# Fitting a helical minibinder to a DnaJ domain protein

An arginine projects from a helix of this Photobacterium DnaJ domain protein, placing a positive charge beside a leucine-rich surface. Facing it is a 68-residue minibinder.

Target sequence: MTTFHDLLGTTEHTTPSEIKKRYKLLSHRLHPDKLGSGALMQLVTLAYNEILQGNGNKICESVVSEKLVLTKKYAQKLKHELESQRTKNIDLEQQILDLRKSLNKEKNENKNLTEHLKMKQPKR

Starting binder: SKKLKEEIKDLISLIKIATVVGNHTVKKFIEAIENGDKESAKEYYNEAKKIAAYILKLKEELKEKLAQ

Structure prediction before any mutation:
Amino acid sequence: MTTFHDLLGTTEHTTPSEIKKRYKLLSHRLHPDKLGSGALMQLVTLAYNEILQGNGNKICESVVSEKLVLTKKYAQKLKHELESQRTKNIDLEQQILDLRKSLNKEKNENKNLTEHLKMKQPKR
Amino acid sequence: SKKLKEEIKDLISLIKIATVVGNHTVKKFIEAIENGDKESAKEYYNEAKKIAAYILKLKEELKEKLAQ
Repeated sequence: MTTFHDLLGTTEHTTPSEIKKRYKLLSHRLHPDKLGSGALMQLVTLAYNEILQGNGNKICESVVSEKLVLTKKYAQKLKHELESQRTKNIDLEQQILDLRKSLNKEKNENKNLTEHLKMKQPKR
Repeated sequence: SKKLKEEIKDLISLIKIATVVGNHTVKKFIEAIENGDKESAKEYYNEAKKIAAYILKLKEELKEKLAQ
């Protein structure tokens, strides 16, 4: 079990100025871009904010699952919105296909009327 | 030396941070598998691999600093 102080290497006696220096140094070493929403940076930022609020001795695992899940929920919301737009496009394509079938049916009926008017010979 | 002690402190912090995120990512991977969410499971698996590689790199750096 790991506290927020454990993450930054600080104590309840560490000054706000020194806590900020630790945060900036660790943030510089951490690069968010290859780990989805930047979960490493999110945890460092969370630890910094929690320590400033007096929660430095709180177990970080008790907070991490709530905060990191919220980031994933936002990505899932965007994915859902994109899939909704794709469904609408598929529905439009189906309407176009249905109209083409209706036009072909009318075209065939007109062709049959033309053949009937020509007084076709009886089947053999 | 003071500089070396600070570098070791930084590496220990980074390893702890990466370990907490890594454990959370593995937990999310297991949950995604149990829920049949294969797309999320693939994402969590790939993230867990990246974090594990980063932890190994940090541990190698720490061993080098401790040998000085």

That arginine is the target's Arg22, which meets Asp10 and Ser13 on the binder's first helix. Farther along, binder residues Leu14, Ile17, Val20 and Val21 cover the hydrophobic surface, while the second helix adds scattered contacts.

All structures and binding effects here are computed by a model, not measured. Each round modifies the parent, the best design so far.

## 1. What does I17V/V20I do on the first helix?

Predicted binding is reduced. The shorter Val17 trades the target's Leu30 for Leu40, while Ile20 adds Thr2 and Glu61 as the binder shifts. Uncovering Leu30 may be costly, but either change could be responsible.

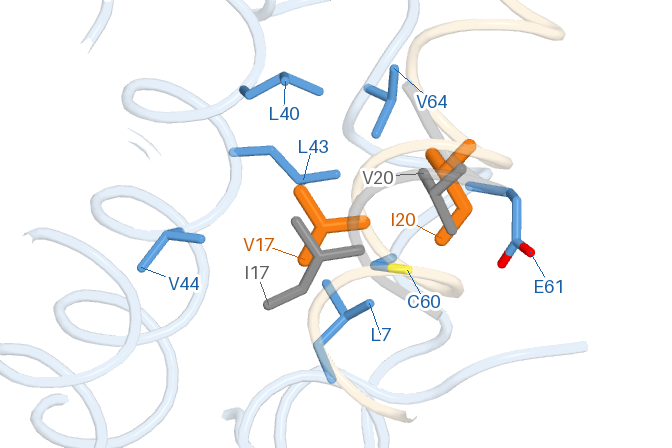
I17V/V20I, with old side chains in gray, new ones in orange, and target residues including Leu7, Leu43 and Cys60 in blue. Only one of the repeated predictions is pictured each time, with dashes for its possible hydrogen bonds; a bond that most other predictions lack is treated as absent in the text.

## 2. How does L11E/V21W fare?

The pair is predicted to be strongly deleterious. Position 11 remains peripheral, and Trp21 meets the target's Ala39, Leu40 and Leu43 just as valine does. Its bulk may displace the binder, whose Glu61 loses a salt bridge to the target's Arg29.

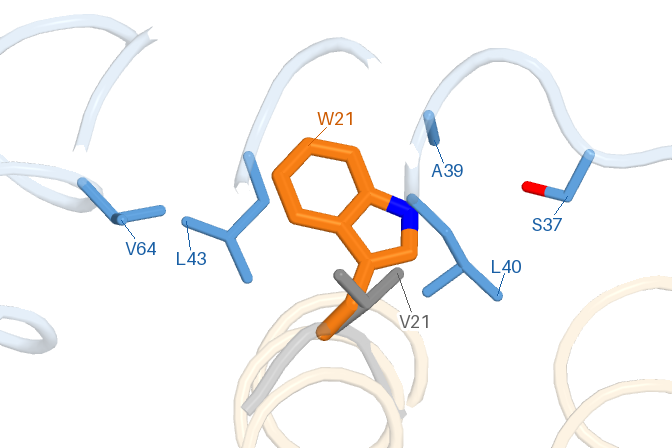
V21W near target Ala39, Leu40 and Leu43, with the parent overlaid on the new pose.

## 3. What comes of D10Y/S13T?

Predicted binding falls sharply, and the model cannot place the binder reliably. In the parent, Asp10 forms a salt bridge with the target's Arg22, and Ser13 hydrogen-bonds to that arginine and the Leu7 backbone. Tyrosine removes the charge, and threonine's extra methyl may crowd this polar cluster.

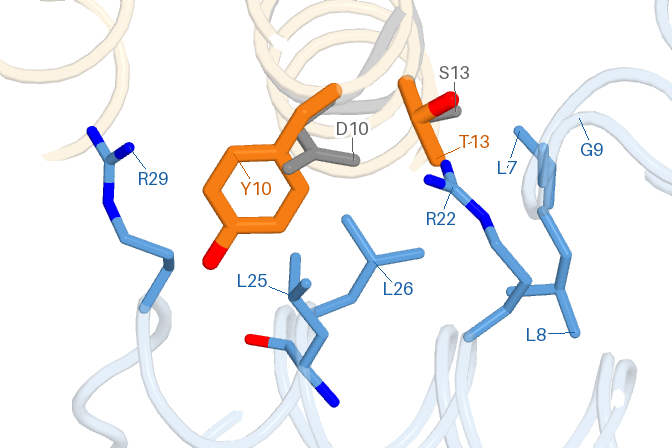
D10Y/S13T laid onto the parent's pose, near target Leu7, Arg22 and Leu26.

## 4. What happens when V20A/E47D shortens two side chains?

Predicted binding is greatly reduced. Ala20 leaves the target's Cys60 and only grazes Leu43, while position 47 on the second helix makes little contact either way. Lost hydrophobic packing seems the likelier cause.

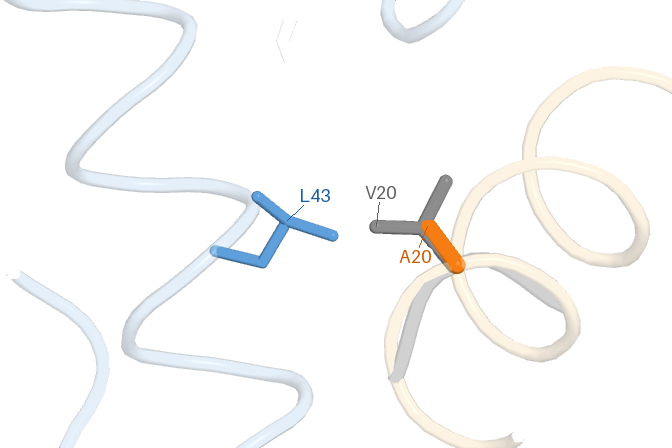
V20A beside target Leu43, with the parent overlaid on the new pose.

## 5. What do the charge reversals E47R/K50E bring?

They are predicted to be deleterious. On the second helix, Arg47 only brushes the target, and Glu50 settles against its Leu35. The pose moves, but these contacts do not explain the decline.

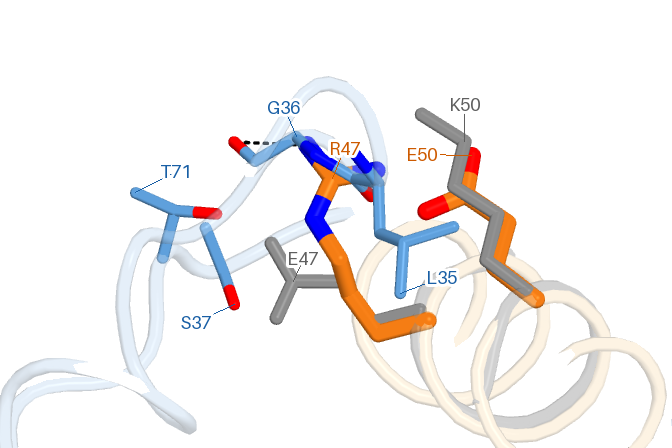
E47R/K50E near target Leu35, Ser37 and Thr71, with the parent overlaid on the new pose.

## 6. Where does K9R/K16L lead?

Predicted binding is improved, and this design becomes the parent. Arg9 keeps lysine's hydrogen bond to the target's Gly9 backbone and adds a salt bridge to Glu18, though it still lies near the positive Arg22. Leu16 rests against the target's Asp6, which Lys16 hardly reaches. Either gain could contribute.

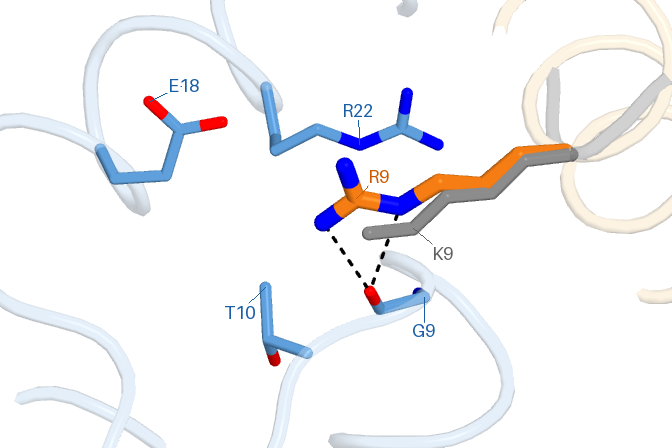
K9R near target Gly9, Glu18 and Arg22, with the earlier binder overlaid on the new pose.

## 7. What is the effect of I17W/E47K?

Predicted binding drops steeply, with no dependable pose. The parent's Ile17 nestles among the target's Leu7, Leu30, Leu43 and Val44, where tryptophan probably cannot fit. Lys47 also replaces a glutamate that, in this parent, hydrogen-bonds to the target's Ser37.

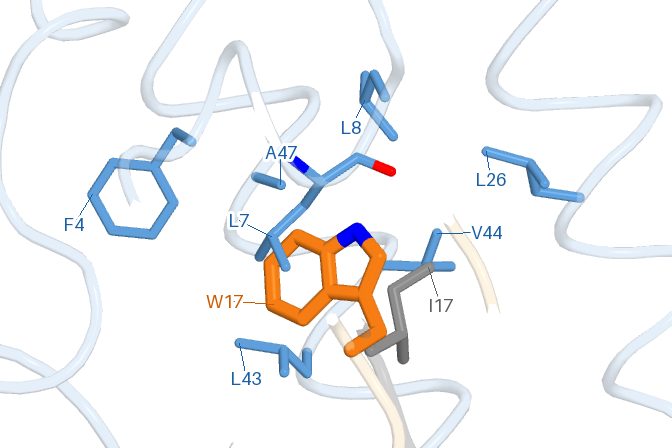
I17W laid onto the parent's pose, among target Leu7, Leu26, Leu43 and Val44.

## 8. What if E47I/E61Q removes two negative charges?

The pair is predicted to be beneficial and is carried forward. Ile47 exchanges the hydrogen bond to the target's Ser37 for hydrophobic contact with Leu70. Gln61 gives up the salt bridge to the target's Arg29, but in the shifted pose the binder's Asp10 takes it over, and Ile17 reaches the target's Leu40. The benefit may come from this broader resettling.

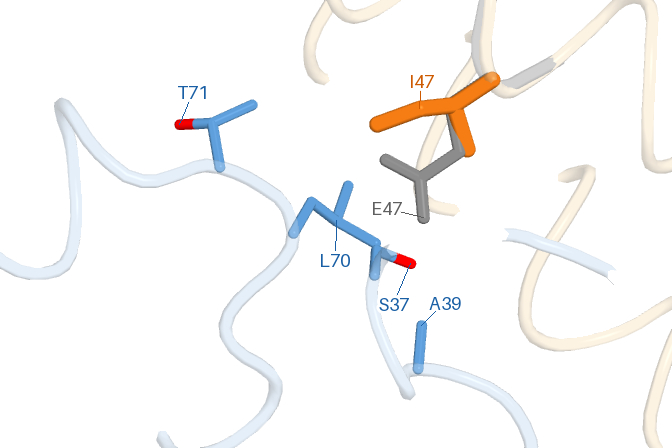
E47I near target Ser37, Leu70 and Thr71.

## 9. How does the design respond to E6R/D10N?

Predicted binding is much weaker, and the binder's placement becomes uncertain. Neutral Asn10 cannot reproduce aspartate's salt bridges to the target's Arg22 and Arg29, and Arg6 adds positive charge nearby. Lost attraction and new repulsion are both plausible.

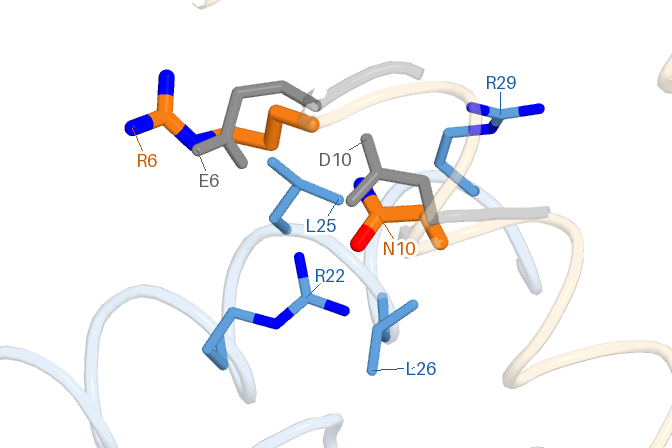
E6R/D10N laid onto the parent's pose, facing target Arg22, Leu25 and Arg29.

## 10. What follows from V21F/Y44V?

The changes are predicted to be highly deleterious. Phe21 gains the target's Leu70 but loses Leu43, while Val44 on the second helix keeps Leu70 and loses Thr71. As in round 2, a ring at position 21 accompanies a shifted pose, suggesting limited room.

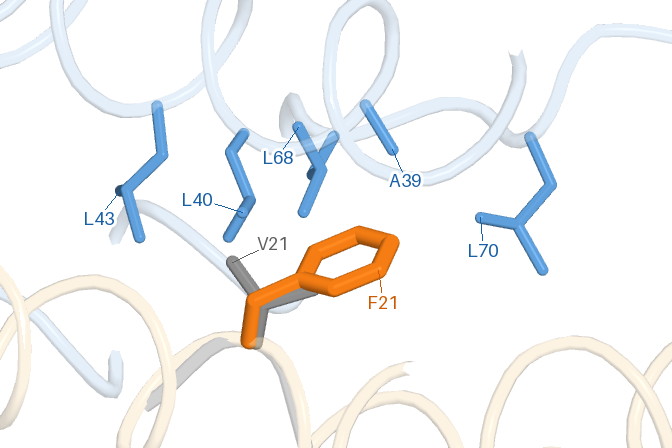
V21F near target Leu40, Leu43 and Leu70, with the parent overlaid on the new pose.

## 11. How does R9M/V21T compare with the parent?

Predicted binding is far lower. Met9 loses both the hydrogen bond to the target's Gly9 and the salt bridge to Glu18. Thr21, shaped like valine but polar, lets go of the target's Leu43 and Leu68. Each change plausibly mismatches its surroundings.

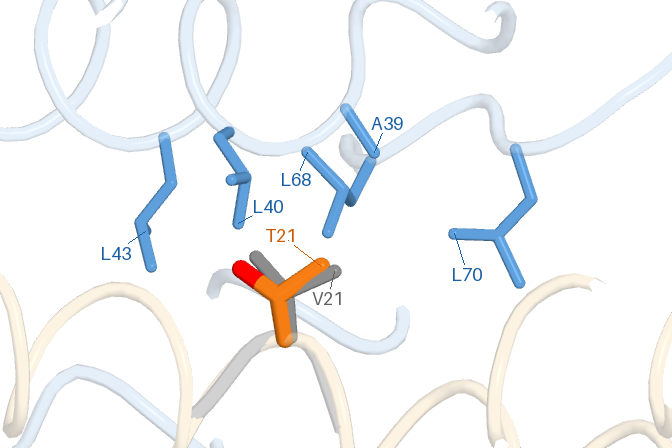
V21T near target Ala39, Leu43 and Leu68, with the parent overlaid on the new pose.

## 12. What does the added size of A18V/V20L do?

It reduces predicted binding. Val18 gains the target's Leu40, and Leu20 swaps Thr2 and Cys60 for Leu7, Glu61 and Val64. Neighboring binder residues appear to pay for this: Asp10 loses the target's Arg29, Ile17 loses Leu40, and Val21 loses Ala39.

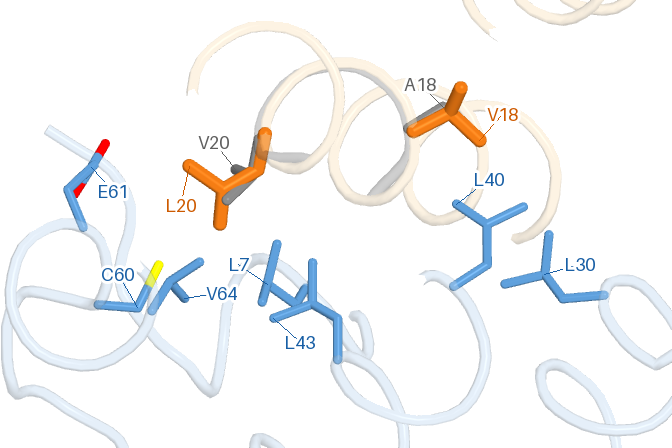
A18V/V20L near target Leu7, Leu40, Leu43 and Val64.

## 13. How does H24W/Y54D turn out?

This pair is predicted to be deleterious. Trp24 trades the target's Ser65 and Leu70 for Val69, and the binder's Thr25 and Lys28 also part from Leu70. Asp54 makes no lasting contact where tyrosine covers the target's Leu30 and Leu40, a surface probably ill suited to a charge.

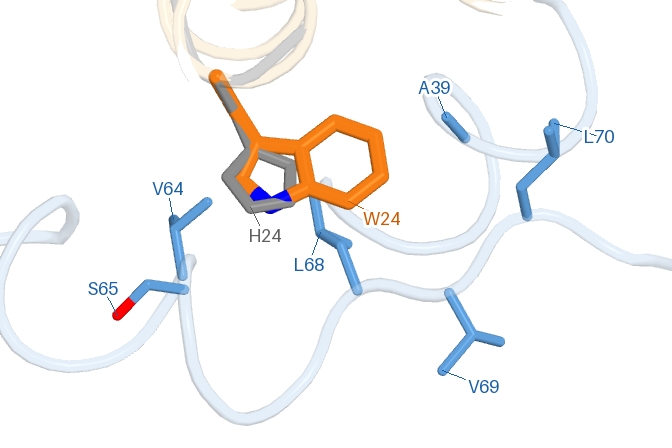
H24W near target Val64, Leu68 and Val69, with the parent overlaid on the new pose.

## 14. What about R9Y/I17V?

Predicted binding is strongly reduced. Tyr9 merely skims the target's Arg22, without arginine's polar links. Val17 again loses the target's Leu30, hinting that isoleucine's extra carbon matters, though valine is never tested alone.

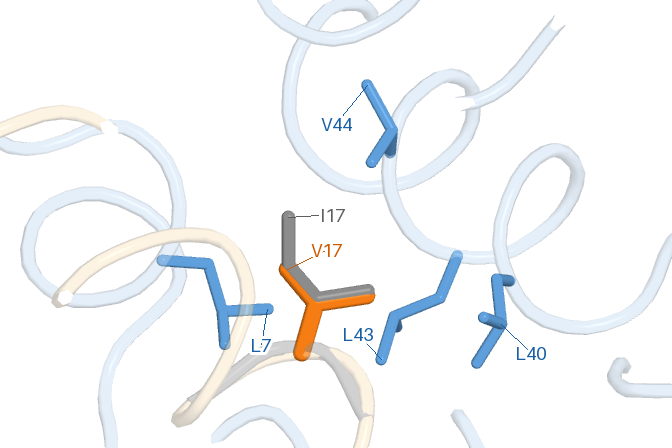
I17V among target Leu7, Leu40, Leu43 and Val44, with the parent overlaid on the new pose.

## 15. What does R9H/I17L produce?

The result is a large loss of predicted binding. His9 keeps the hydrogen bond to the target's Gly9 but not the Glu18 salt bridge. Leu17 loses the target's Leu30 and Leu40 despite matching isoleucine in size, so where the side chain branches may matter.

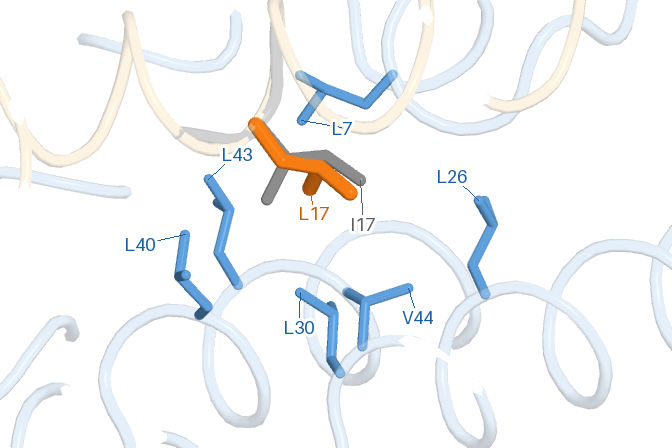
I17L among target Leu7, Leu30, Leu40 and Leu43.

## 16. How does R9K/H24D play out?

Predicted binding is essentially unchanged, so the parent stays. Lys9 keeps the bond to the target's Gly9 but loses Glu18. Asp24 retains only the target's Val64, while the binder's Lys28 gains a hydrogen bond to the target's Ser65 backbone and Val20 reaches Val64. These gains may offset the losses, or the lost contacts may matter little.

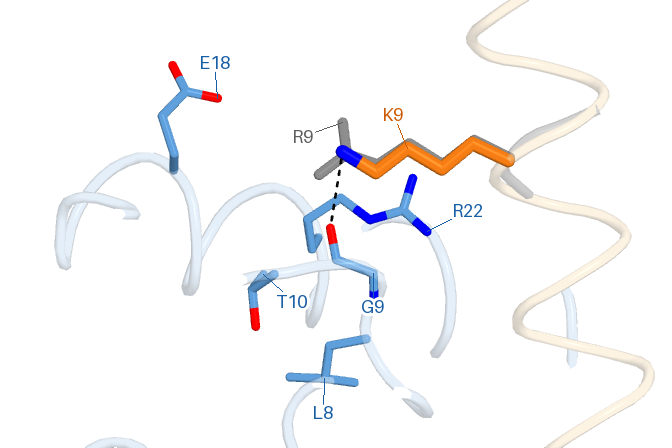
R9K near target Gly9, Glu18 and Arg22.

## What this target wants from a binder

The best design combines K9R/K16L with E47I/E61Q, and its predicted binding is greatly improved over the start, with a confidently modelled interface.

Final binder: SKKLKEEIRDLISLILIATVVGNHTVKKFIEAIENGDKESAKEYYNIAKKIAAYILKLKEQLKEKLAQ

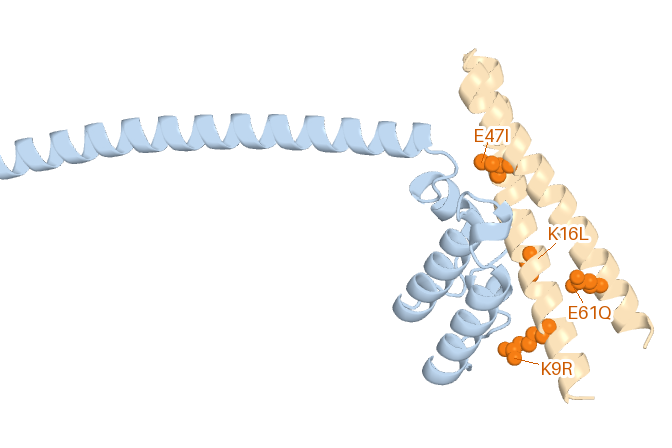
The final complex, with the target in pale blue, the binder in pale orange, and side chains that differ from the start as orange spheres.

Every round pairs two changes, so preferences at single positions are inferences. The predictions favor a first helix with medium-sized, beta-branched hydrophobic residues, Ile17, Val20 and Val21, against the surface around the target's Leu43. Every variant that alters them, whether smaller, larger, more polar or differently branched, has lower predicted binding.

At the polar end, they favor the binder's Asp10 between the target's Arg22 and Arg29, with a small hydrogen-bonding Ser13 nearby. Binder position 9 suits arginine or lysine reaching the target's Gly9 backbone, while the Glu18 salt bridge appears dispensable.

Around this core, the favored binder sets Leu16 against the target's Asp6, Ile47 against Leu70, and Tyr54 over Leu30 and Leu40, while position 24 seems more forgiving. The predictions argue against aromatic rings at binder positions 17 and 21, uncharged residues at 9 and 10, and new contacts that displace existing ones.